# Antibody replacements against bacterial ribosomal protein bL17

The binder covered a mostly helical face of bL17, a protein of the large subunit of the bacterial ribosome. This surface mixed small hydrophobic side chains with acidic and basic ones, and an antibody Fv engaged it through both its heavy chain (HC) and its light chain (LC).

Target sequence: MPRPKKGPRLGGSPSHQRKILANLAAQLIVHERITTTTAKAKLLRPYVEKIITKAKRGDLHARRLVLRKIPDADVVTKLFDEVGPRYAERPGGYTRITRVGPRRGDGAEQAIIELV

Starting Fv: VH: DVQLQESGPSLVKPSQTLSLTCSVTGDTKHSLYWSWIRKFPGNRLEYMGFVRLNGSATYNPSLKSRISITRDTSKNQYYLDLNSVTTEDTATYYCANISSGYWGQGTLVTVSA VL: DIVLTQSPATLSVTPGNSVSLSCRASQSVSYRLHWYQQKSHESPRLLIKYIDELMSGIPSRFSGSGSGTDFTLSINSVETEDFGMYFCQQFYNLQLTFGGGTKLEIK

Predicted starting complex, target first:
Amino acid sequence: MPRPKKGPRLGGSPSHQRKILANLAAQLIVHERITTTTAKAKLLRPYVEKIITKAKRGDLHARRLVLRKIPDADVVTKLFDEVGPRYAERPGGYTRITRVGPRRGDGAEQAIIELV
Amino acid sequence: DVQLQESGPSLVKPSQTLSLTCSVTGDTKHSLYWSWIRKFPGNRLEYMGFVRLNGSATYNPSLKSRISITRDTSKNQYYLDLNSVTTEDTATYYCANISSGYWGQGTLVTVSA
Amino acid sequence: DIVLTQSPATLSVTPGNSVSLSCRASQSVSYRLHWYQQKSHESPRLLIKYIDELMSGIPSRFSGSGSGTDFTLSINSVETEDFGMYFCQQFYNLQLTFGGGTKLEIK
Repeated sequence: MPRPKKGPRLGGSPSHQRKILANLAAQLIVHERITTTTAKAKLLRPYVEKIITKAKRGDLHARRLVLRKIPDADVVTKLFDEVGPRYAERPGGYTRITRVGPRRGDGAEQAIIELV
Repeated sequence: DVQLQESGPSLVKPSQTLSLTCSVTGDTKHSLYWSWIRKFPGNRLEYMGFVRLNGSATYNPSLKSRISITRDTSKNQYYLDLNSVTTEDTATYYCANISSGYWGQGTLVTVSA
Repeated sequence: DIVLTQSPATLSVTPGNSVSLSCRASQSVSYRLHWYQQKSHESPRLLIKYIDELMSGIPSRFSGSGSGTDFTLSINSVETEDFGMYFCQQFYNLQLTFGGGTKLEIK
């Protein structure tokens, strides 16, 4: 019984979408600024902001939950030891999306998503 | 799989600068923290510092006045410079990514006249 | 600086017996305490992360416990390949320190 998914979709199964978002979240945490399609950026924002909120808690349970999504020790170390503490005084809104127009080739709308 | 290899001189004279290179191969896409650790005679380990992907470094305060850790991402190499060495700096030096558990095999550096 | 004090410095054991190695921190390191093994002529090997999480490929005879400032590495039924140095390590507030180590040797 299909029904519309919330927000932009990347196609494929839900597990495929979460793998894409996990990889993009890791890239965003690593580089703090990435370019991707606007569709991916819009899906990534709520995904990564929930992860950053867990890093602000900083406890082991939160860390283990994030490791299930992003199984990369260095990325999670940066997230919990640097990024999370950076936003201790901020209740949300840790990312910004700026549209940058269509890319060459397939014309997909591109955006920059970055940590504020 | 990530592999680390230390290289540099095995003998350095007092007052000189000890310079070592860590060459890294394998999948380093998300490798953010590259550390130098040394093991003294008597089996004591000392963390020296690390460098981040963006080039900034954090050092052990006891070494901060004479240590530099840098990187060259195009060569996938990380460097240790330790200034004004004394015989107390004789140790086996390792490069490592601590969070992921990857270590080089270590290189013994002797500081002797 | 956070100081990690390991005891005993040397522990002699007959294979088949069980042992516990102690690590005490000068101040709380929360859950950020890890254990390494280093055998002769080898690089350190990570055994346990975050107090009690065994790394892949580490035998289940190894276990970790503790909290805050007091931590224990336990080896049930020591095997001959287990002899060597054991270090605790903490990484709190981007500052990393190692304990002085415990040498596990055959009795």

All structures and outcomes here were predicted computationally, and none was tested at the bench. Antibody residues carry an HC or LC label and are numbered sequentially along each chain; unlabelled residue numbers belong to the target. Each trial was compared with the template, the best design up to that point.

## Trial 1: HC Leu32Ile

When HC Leu32Ile was introduced, predicted binding improved. The leucine, in CDR-H1, had packed against Val30, Asp74 and Lys78, with a backbone hydrogen bond to Asp74. Isoleucine kept all of this and added Val75, while HC His30 gained contact with Ala26 and HC Tyr33 with Asp74. The β-branched shape probably fitted better beside the two valines. This variant became the template.

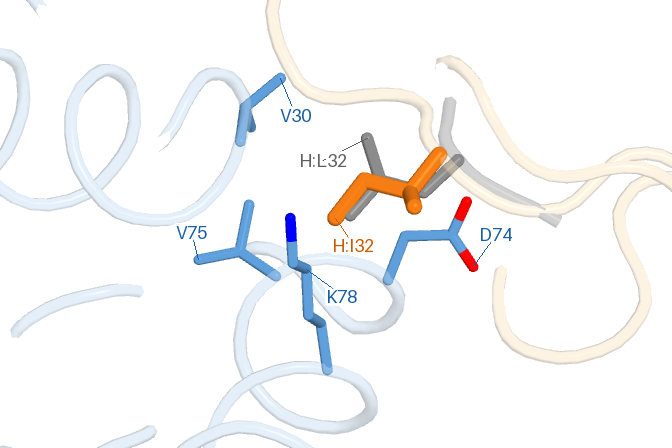
HC Leu32Ile beside Val30, Asp74, Val75 and Lys78, with the old side chain in gray, the new one in orange and target residues in blue. Only one of the repeated predictions is pictured each time, with dashes for its possible hydrogen bonds; the text follows the consensus of the predictions, so the two can differ.

## Trial 2: HC Tyr33Leu

HC Tyr33Leu was computed to be highly unfavorable for binding. This CDR-H1 tyrosine had lain against Asp74, Thr77, Lys78 and Glu82, hydrogen bonding to Glu82 and, through its backbone, to Asp74. The leucine variant could not be placed reliably on the target, perhaps because it lacked both the broad ring and a polar tip. Tyrosine stayed.

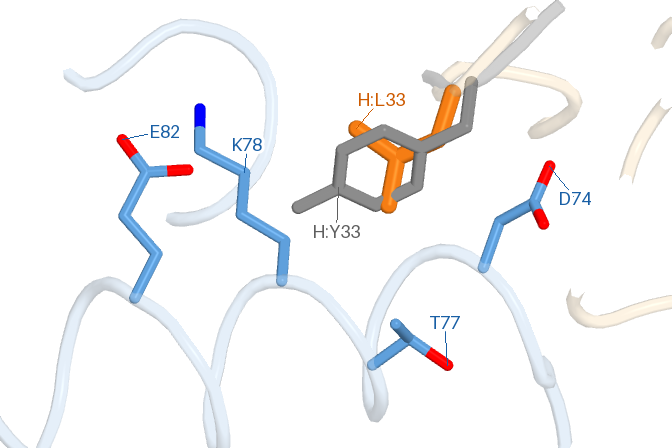
HC Tyr33Leu with target residues Asp74, Thr77, Lys78 and Glu82.

## Trial 3: LC Leu94Ala

LC Leu94Ala made little difference to predicted binding. Alanine touched Glu82 from CDR-L3, as leucine had. Elsewhere, LC Arg32 gained hydrogen bonds to the backbones of Gly58 and Phe80, while HC His30 and HC Ile32 each lost one. These shifts may have offset each other, and the template was left unchanged.

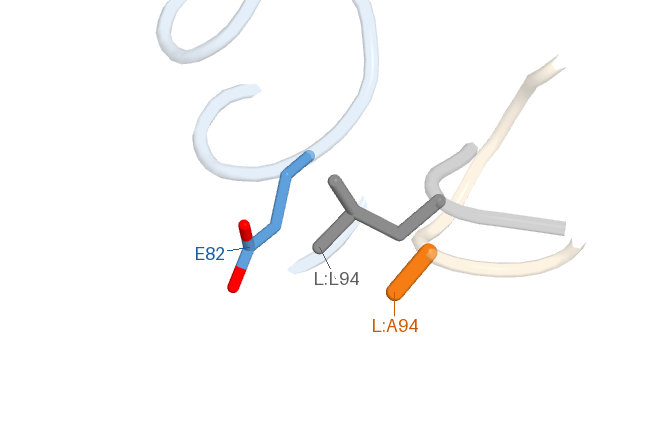
LC Leu94Ala beside Glu82, with the old binder superposed on the new pose.

## Trial 4: HC Ser99Arg

The HC Ser99Arg variant showed poorer binding in the model. The CDR-H3 serine had contacted Ala73 and hydrogen bonded to Asp74. Arginine touched only Thr77 and formed no salt bridge with the nearby aspartate. Its long, charged side chain apparently gave too little in return for the lost contacts, so it was dropped.

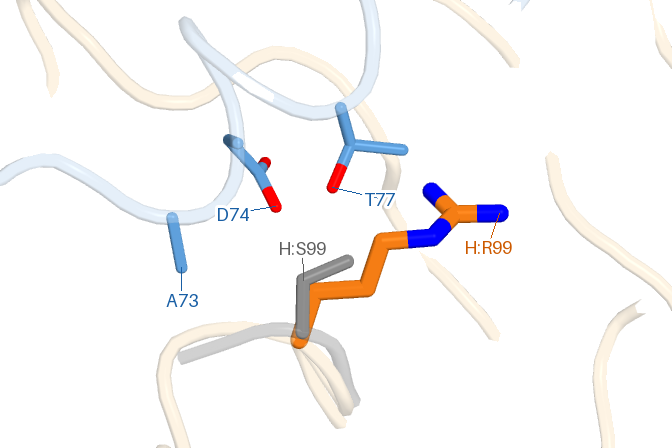
HC Ser99Arg with Ala73, Asp74 and Thr77.

## Trial 5: LC Tyr31Phe

With LC Tyr31Phe in the binder, predicted binding weakened sharply. This CDR-L1 tyrosine had packed against Asp59, Leu60 and Arg63 and hydrogen bonded to Arg63 and the Gly58 backbone. Phenylalanine lay against Gly58, Asp59, Leu60 and Phe80 but made neither bond, and HC Ile32 lost its backbone bond to Asp74. The hydroxyl seemed to help hold the Fv in register. Tyrosine was retained.

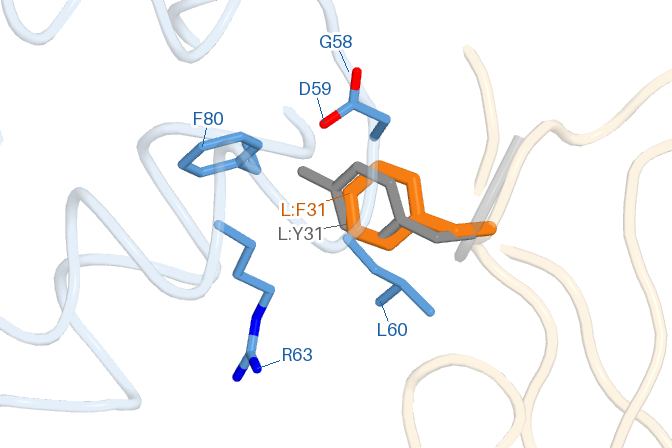
LC Tyr31Phe with Gly58, Asp59, Leu60, Arg63 and Phe80, the old binder overlaid on the new pose.

## Trial 6: HC Tyr33Thr

HC Tyr33Thr was predicted to be very unfavorable and, like leucine here, gave no dependable model of the complex. Threonine has a hydroxyl, but it was presumably too short to lie along Thr77 and Lys78 and reach Glu82 as tyrosine had. It was not adopted.

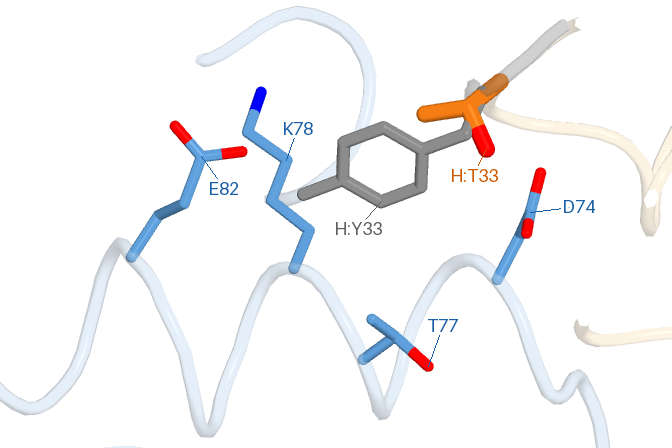
HC Tyr33Thr near Asp74, Thr77, Lys78 and Glu82, with the variant placed on the earlier design's pose.

## Trial 7: HC Ile32Phe

HC Ile32Phe made predicted binding weaker. Phenylalanine preserved the backbone bond to Asp74 but packed only against Lys78, giving up Val30, Val75 and the packing on Asp74. The rigid ring probably could not settle where a compact aliphatic group had, and isoleucine stayed.

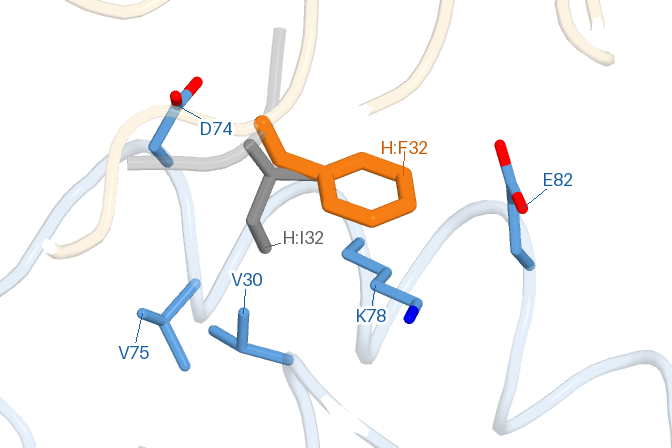
HC Ile32Phe among Val30, Asp74, Val75, Lys78 and Glu82.

## Trial 8: HC Ile32Lys

The HC Ile32Lys variant showed far poorer computed binding, and its position on the target was uncertain. Lysine would have brought a charge to the valines that isoleucine had covered, close to the like charge of Lys78. That mismatch plausibly outweighed any attraction to Asp74. The template was kept.

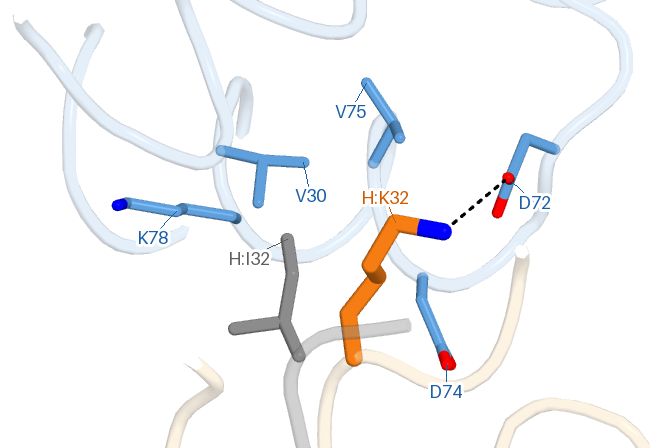
HC Ile32Lys with Val30, Asp72, Asp74, Val75 and Lys78.

## Trial 9: HC Ser99Tyr

Introducing HC Ser99Tyr improved predicted binding. Tyrosine gave up the serine's hydrogen bond to Asp74 but packed against both Ala73 and Thr77, and HC Lys29 gained a backbone hydrogen bond to Gln27. Arginine had also lost the Asp74 bond, so the difference probably lay in a neutral ring covering two small side chains on the helix. This variant became the template.

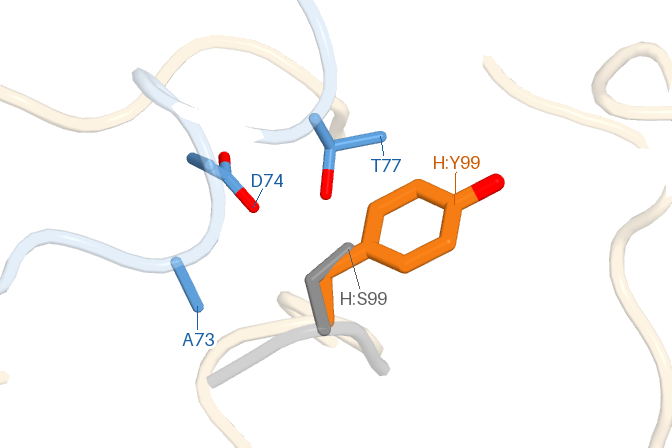
HC Ser99Tyr beside Ala73, Asp74 and Thr77.

## Trial 10: HC His30Phe

HC His30Phe was favorable for binding in the model. The CDR-H1 histidine had packed against Ala26, Asp72 and Val75 and hydrogen bonded to Gln27 and Asp72. Phenylalanine kept that packing and extended it to Gln27 and Val30. Both hydrogen bonds disappeared, as did the one from HC Lys29, which suggested that covering this partly nonpolar patch was worth more. The replacement joined the template.

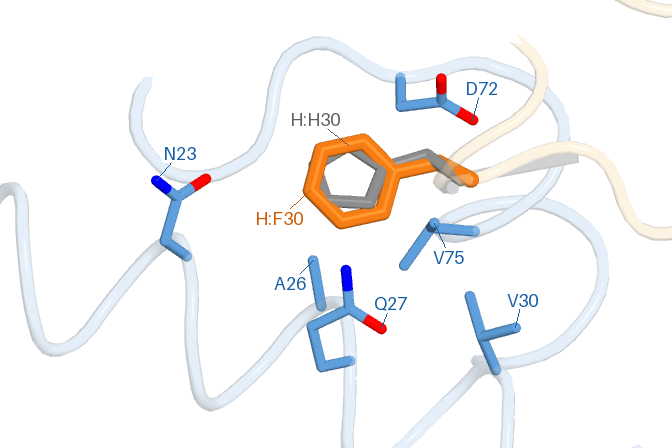
HC His30Phe with Asn23, Ala26, Gln27, Val30, Asp72 and Val75.

## Trial 11: HC Leu53Tyr

HC Leu53Tyr made predicted binding essentially no different. The CDR-H2 leucine had only grazed Val30 and His31, whereas tyrosine packed against both and hydrogen bonded to the Val30 backbone. The contacts did not explain why these additions brought no benefit. Leucine was retained.

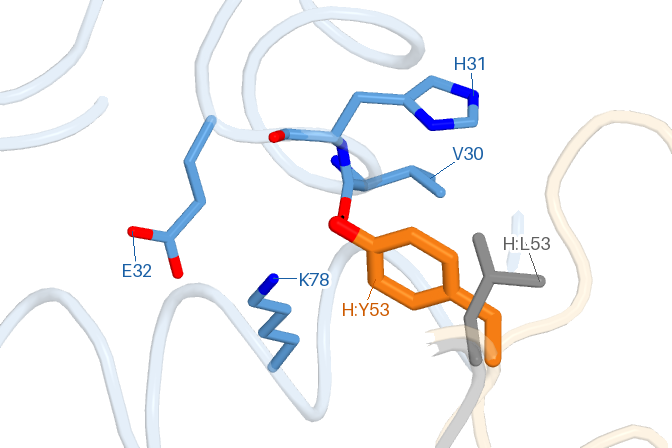
HC Leu53Tyr near Val30, His31, Glu32 and Lys78.

## Trial 12: LC Phe91Glu

The LC Phe91Glu variant showed poorer predicted binding. The CDR-L3 phenylalanine had only brushed Arg63 and Asp81. Glutamate put a negative charge near Asp81 without pairing with Arg63, and HC Tyr33 lost its packing on Asp74. Repulsion was the likely cause, and the replacement was discarded.

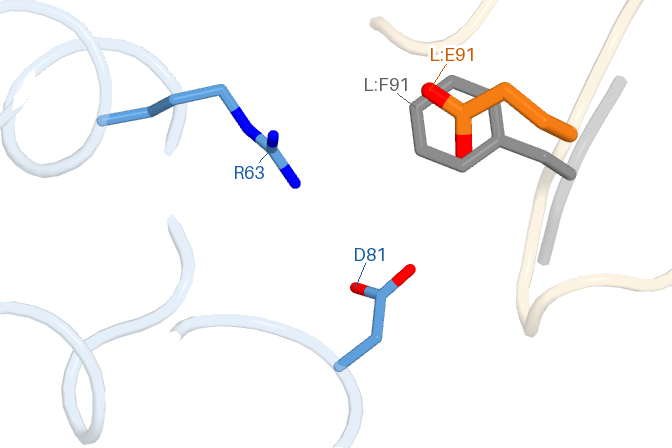
LC Phe91Glu with Arg63 and Asp81.

## Trial 13: LC Tyr31Gly

When LC Tyr31Gly was introduced, computed binding fell steeply. Glycine made no lasting contact, so the tyrosine's interactions with Gly58, Asp59, Leu60 and Arg63 all vanished. LC Arg32 and LC Tyr50 found new hydrogen bonds, but HC Phe30 lost Gln27 and HC Ile32 lost Asp74. The disturbance seemed to spread across both chains, and the template stood.

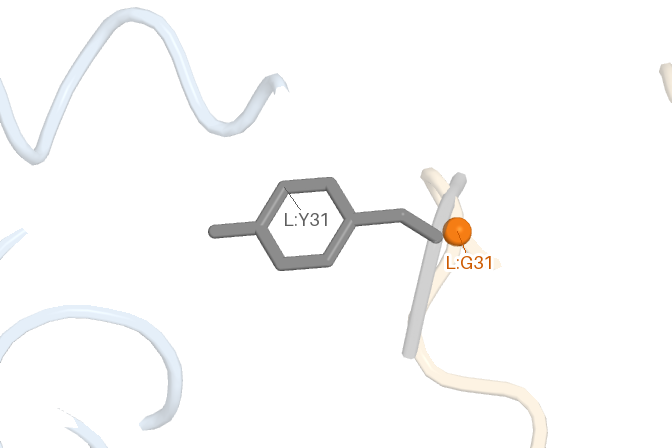
LC Tyr31Gly with the old binder superposed on the new pose and no target residue near enough to draw.

## Trial 14: LC Tyr50Asn

LC Tyr50Asn was strongly unfavorable for predicted binding. This CDR-L2 tyrosine had rested on Leu60, Arg63 and Leu67 and hydrogen bonded to Arg63. Asparagine scarcely reached the arginine, and LC Tyr31 lost its bond to Gly58. A short amide presumably could not cover the two leucines, so tyrosine stayed.

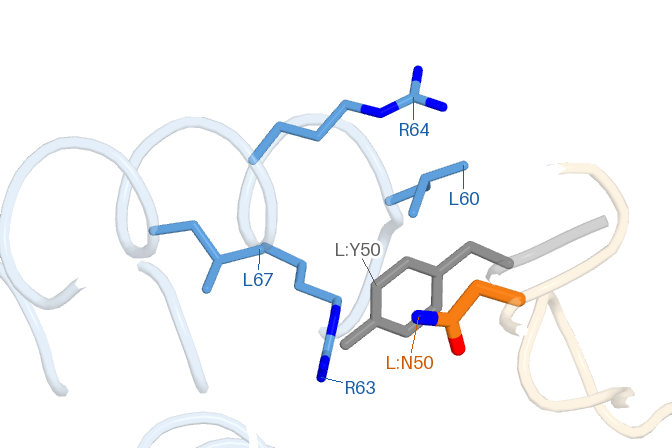
LC Tyr50Asn facing Leu60, Arg63, Arg64 and Leu67.

## Trial 15: HC Tyr33His

HC Tyr33His made modelled binding weaker, though less drastically than leucine or threonine had. Histidine kept the hydrogen bonds to Asp74 and Glu82 and added another to Asp74, but it no longer packed against Thr77 or Glu82. A polar aromatic ring seemed to do part of the job, with tyrosine's greater reach needed for the rest. Histidine was not carried forward.

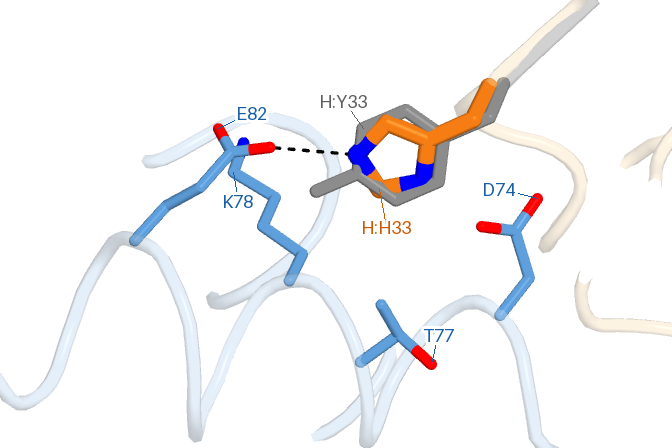
HC Tyr33His with Asp74, Thr77, Lys78 and Glu82.

## Trial 16: HC Ser31Asn

The HC Ser31Asn variant was predicted to bind more poorly. Serine and asparagine alike made only glancing contact with Asp74 from CDR-H1, so the contacts offered no explanation. Serine was kept.

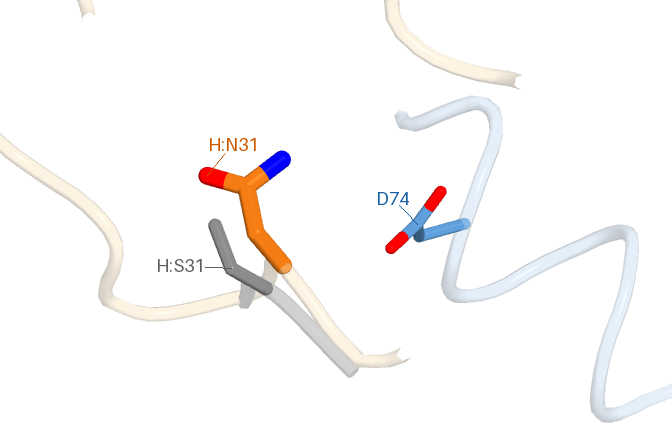
HC Ser31Asn beside Asp74.

## Trial 17: LC Tyr31Phe

When LC Tyr31Phe was introduced into the template now carrying HC Phe30 and HC Tyr99, predicted binding weakened, though less than in trial 5. The ring held Asp59 and Leu60 but again lost the bonds to Gly58 and Arg63. LC Tyr50 also lost its bond to Arg63, which paired with LC Glu53 instead. The hydroxyl thus seemed to matter in both backgrounds, and tyrosine remained.

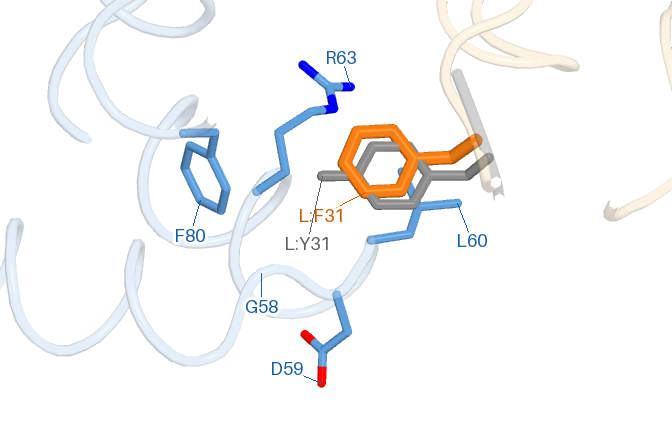
LC Tyr31Phe among Gly58, Asp59, Leu60, Arg63 and Phe80.

## Trial 18: LC Tyr31Asp

LC Tyr31Asp was computed to be very unfavorable for binding. Aspartate formed a salt bridge with Arg63 and still touched Leu60, but it lost Gly58 and Asp59. HC Phe30 also lost Asp72, and HC Tyr33 its packing on Glu82. An ion pair apparently could not substitute for ring and hydroxyl together, and the template was unchanged.

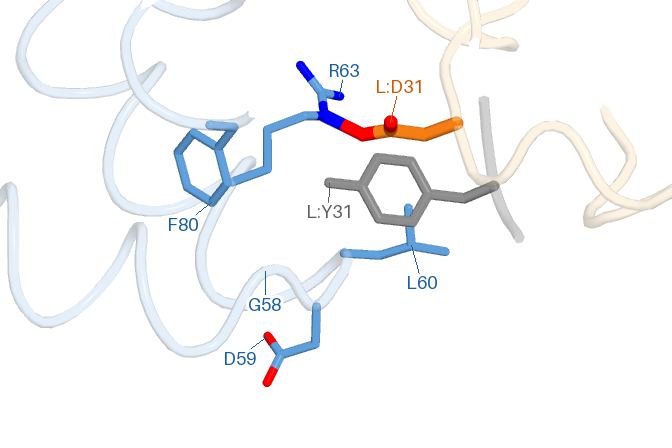
LC Tyr31Asp with Gly58, Asp59, Leu60, Arg63 and Phe80.

## What bL17 asked of a binder

The best design carried HC His30Phe/Leu32Ile/Ser99Tyr with an unaltered light chain. It was predicted to bind far better than the starting Fv, and its interface was modelled with confidence.

Final Fv: VH: DVQLQESGPSLVKPSQTLSLTCSVTGDTKFSIYWSWIRKFPGNRLEYMGFVRLNGSATYNPSLKSRISITRDTSKNQYYLDLNSVTTEDTATYYCANIYSGYWGQGTLVTVSA VL: DIVLTQSPATLSVTPGNSVSLSCRASQSVSYRLHWYQQKSHESPRLLIKYIDELMSGIPSRFSGSGSGTDFTLSINSVETEDFGMYFCQQFYNLQLTFGGGTKLEIK

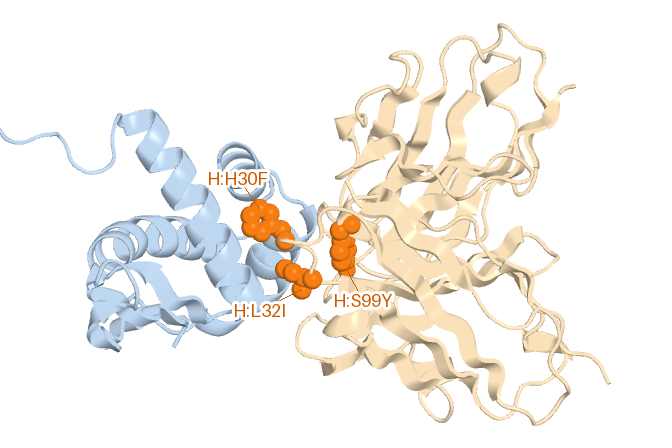
The whole final complex, with the target in pale blue, the binder in pale orange and side chains that differ from the start as orange spheres.

The predictions favored well-fitted packing from the heavy chain: phenylalanine at HC 30 over Ala26, Val30 and Val75, a compact isoleucine at HC 32 between Val30 and Lys78, and tyrosine at HC 99 across Ala73 and Thr77.

They also favored keeping three tyrosines that combined packing with hydrogen bonding. HC Tyr33 ran from Asp74 to Glu82, LC Tyr31 linked the Gly58 loop to Arg63, and LC Tyr50 covered Leu60 and Leu67 while bonding to Arg63. Around them, HC Asn97 hydrogen bonded to Asp74, and salt bridges joined HC Arg52 to Glu82, LC Arg32 to Asp81, and LC Asp52 and LC Glu53 to Arg64, although none of these was varied.

The predictions argued against shrinking those tyrosines or removing the LC Tyr31 hydroxyl. They also disfavored phenylalanine or lysine at HC 32, arginine at HC 99, asparagine at HC 31 and an acid near Asp81 at LC 91. HC 53 and LC 94 tolerated the replacements tried, without gain. On this surface, a new hydrogen bond or salt bridge did not make up for lost packing in the models.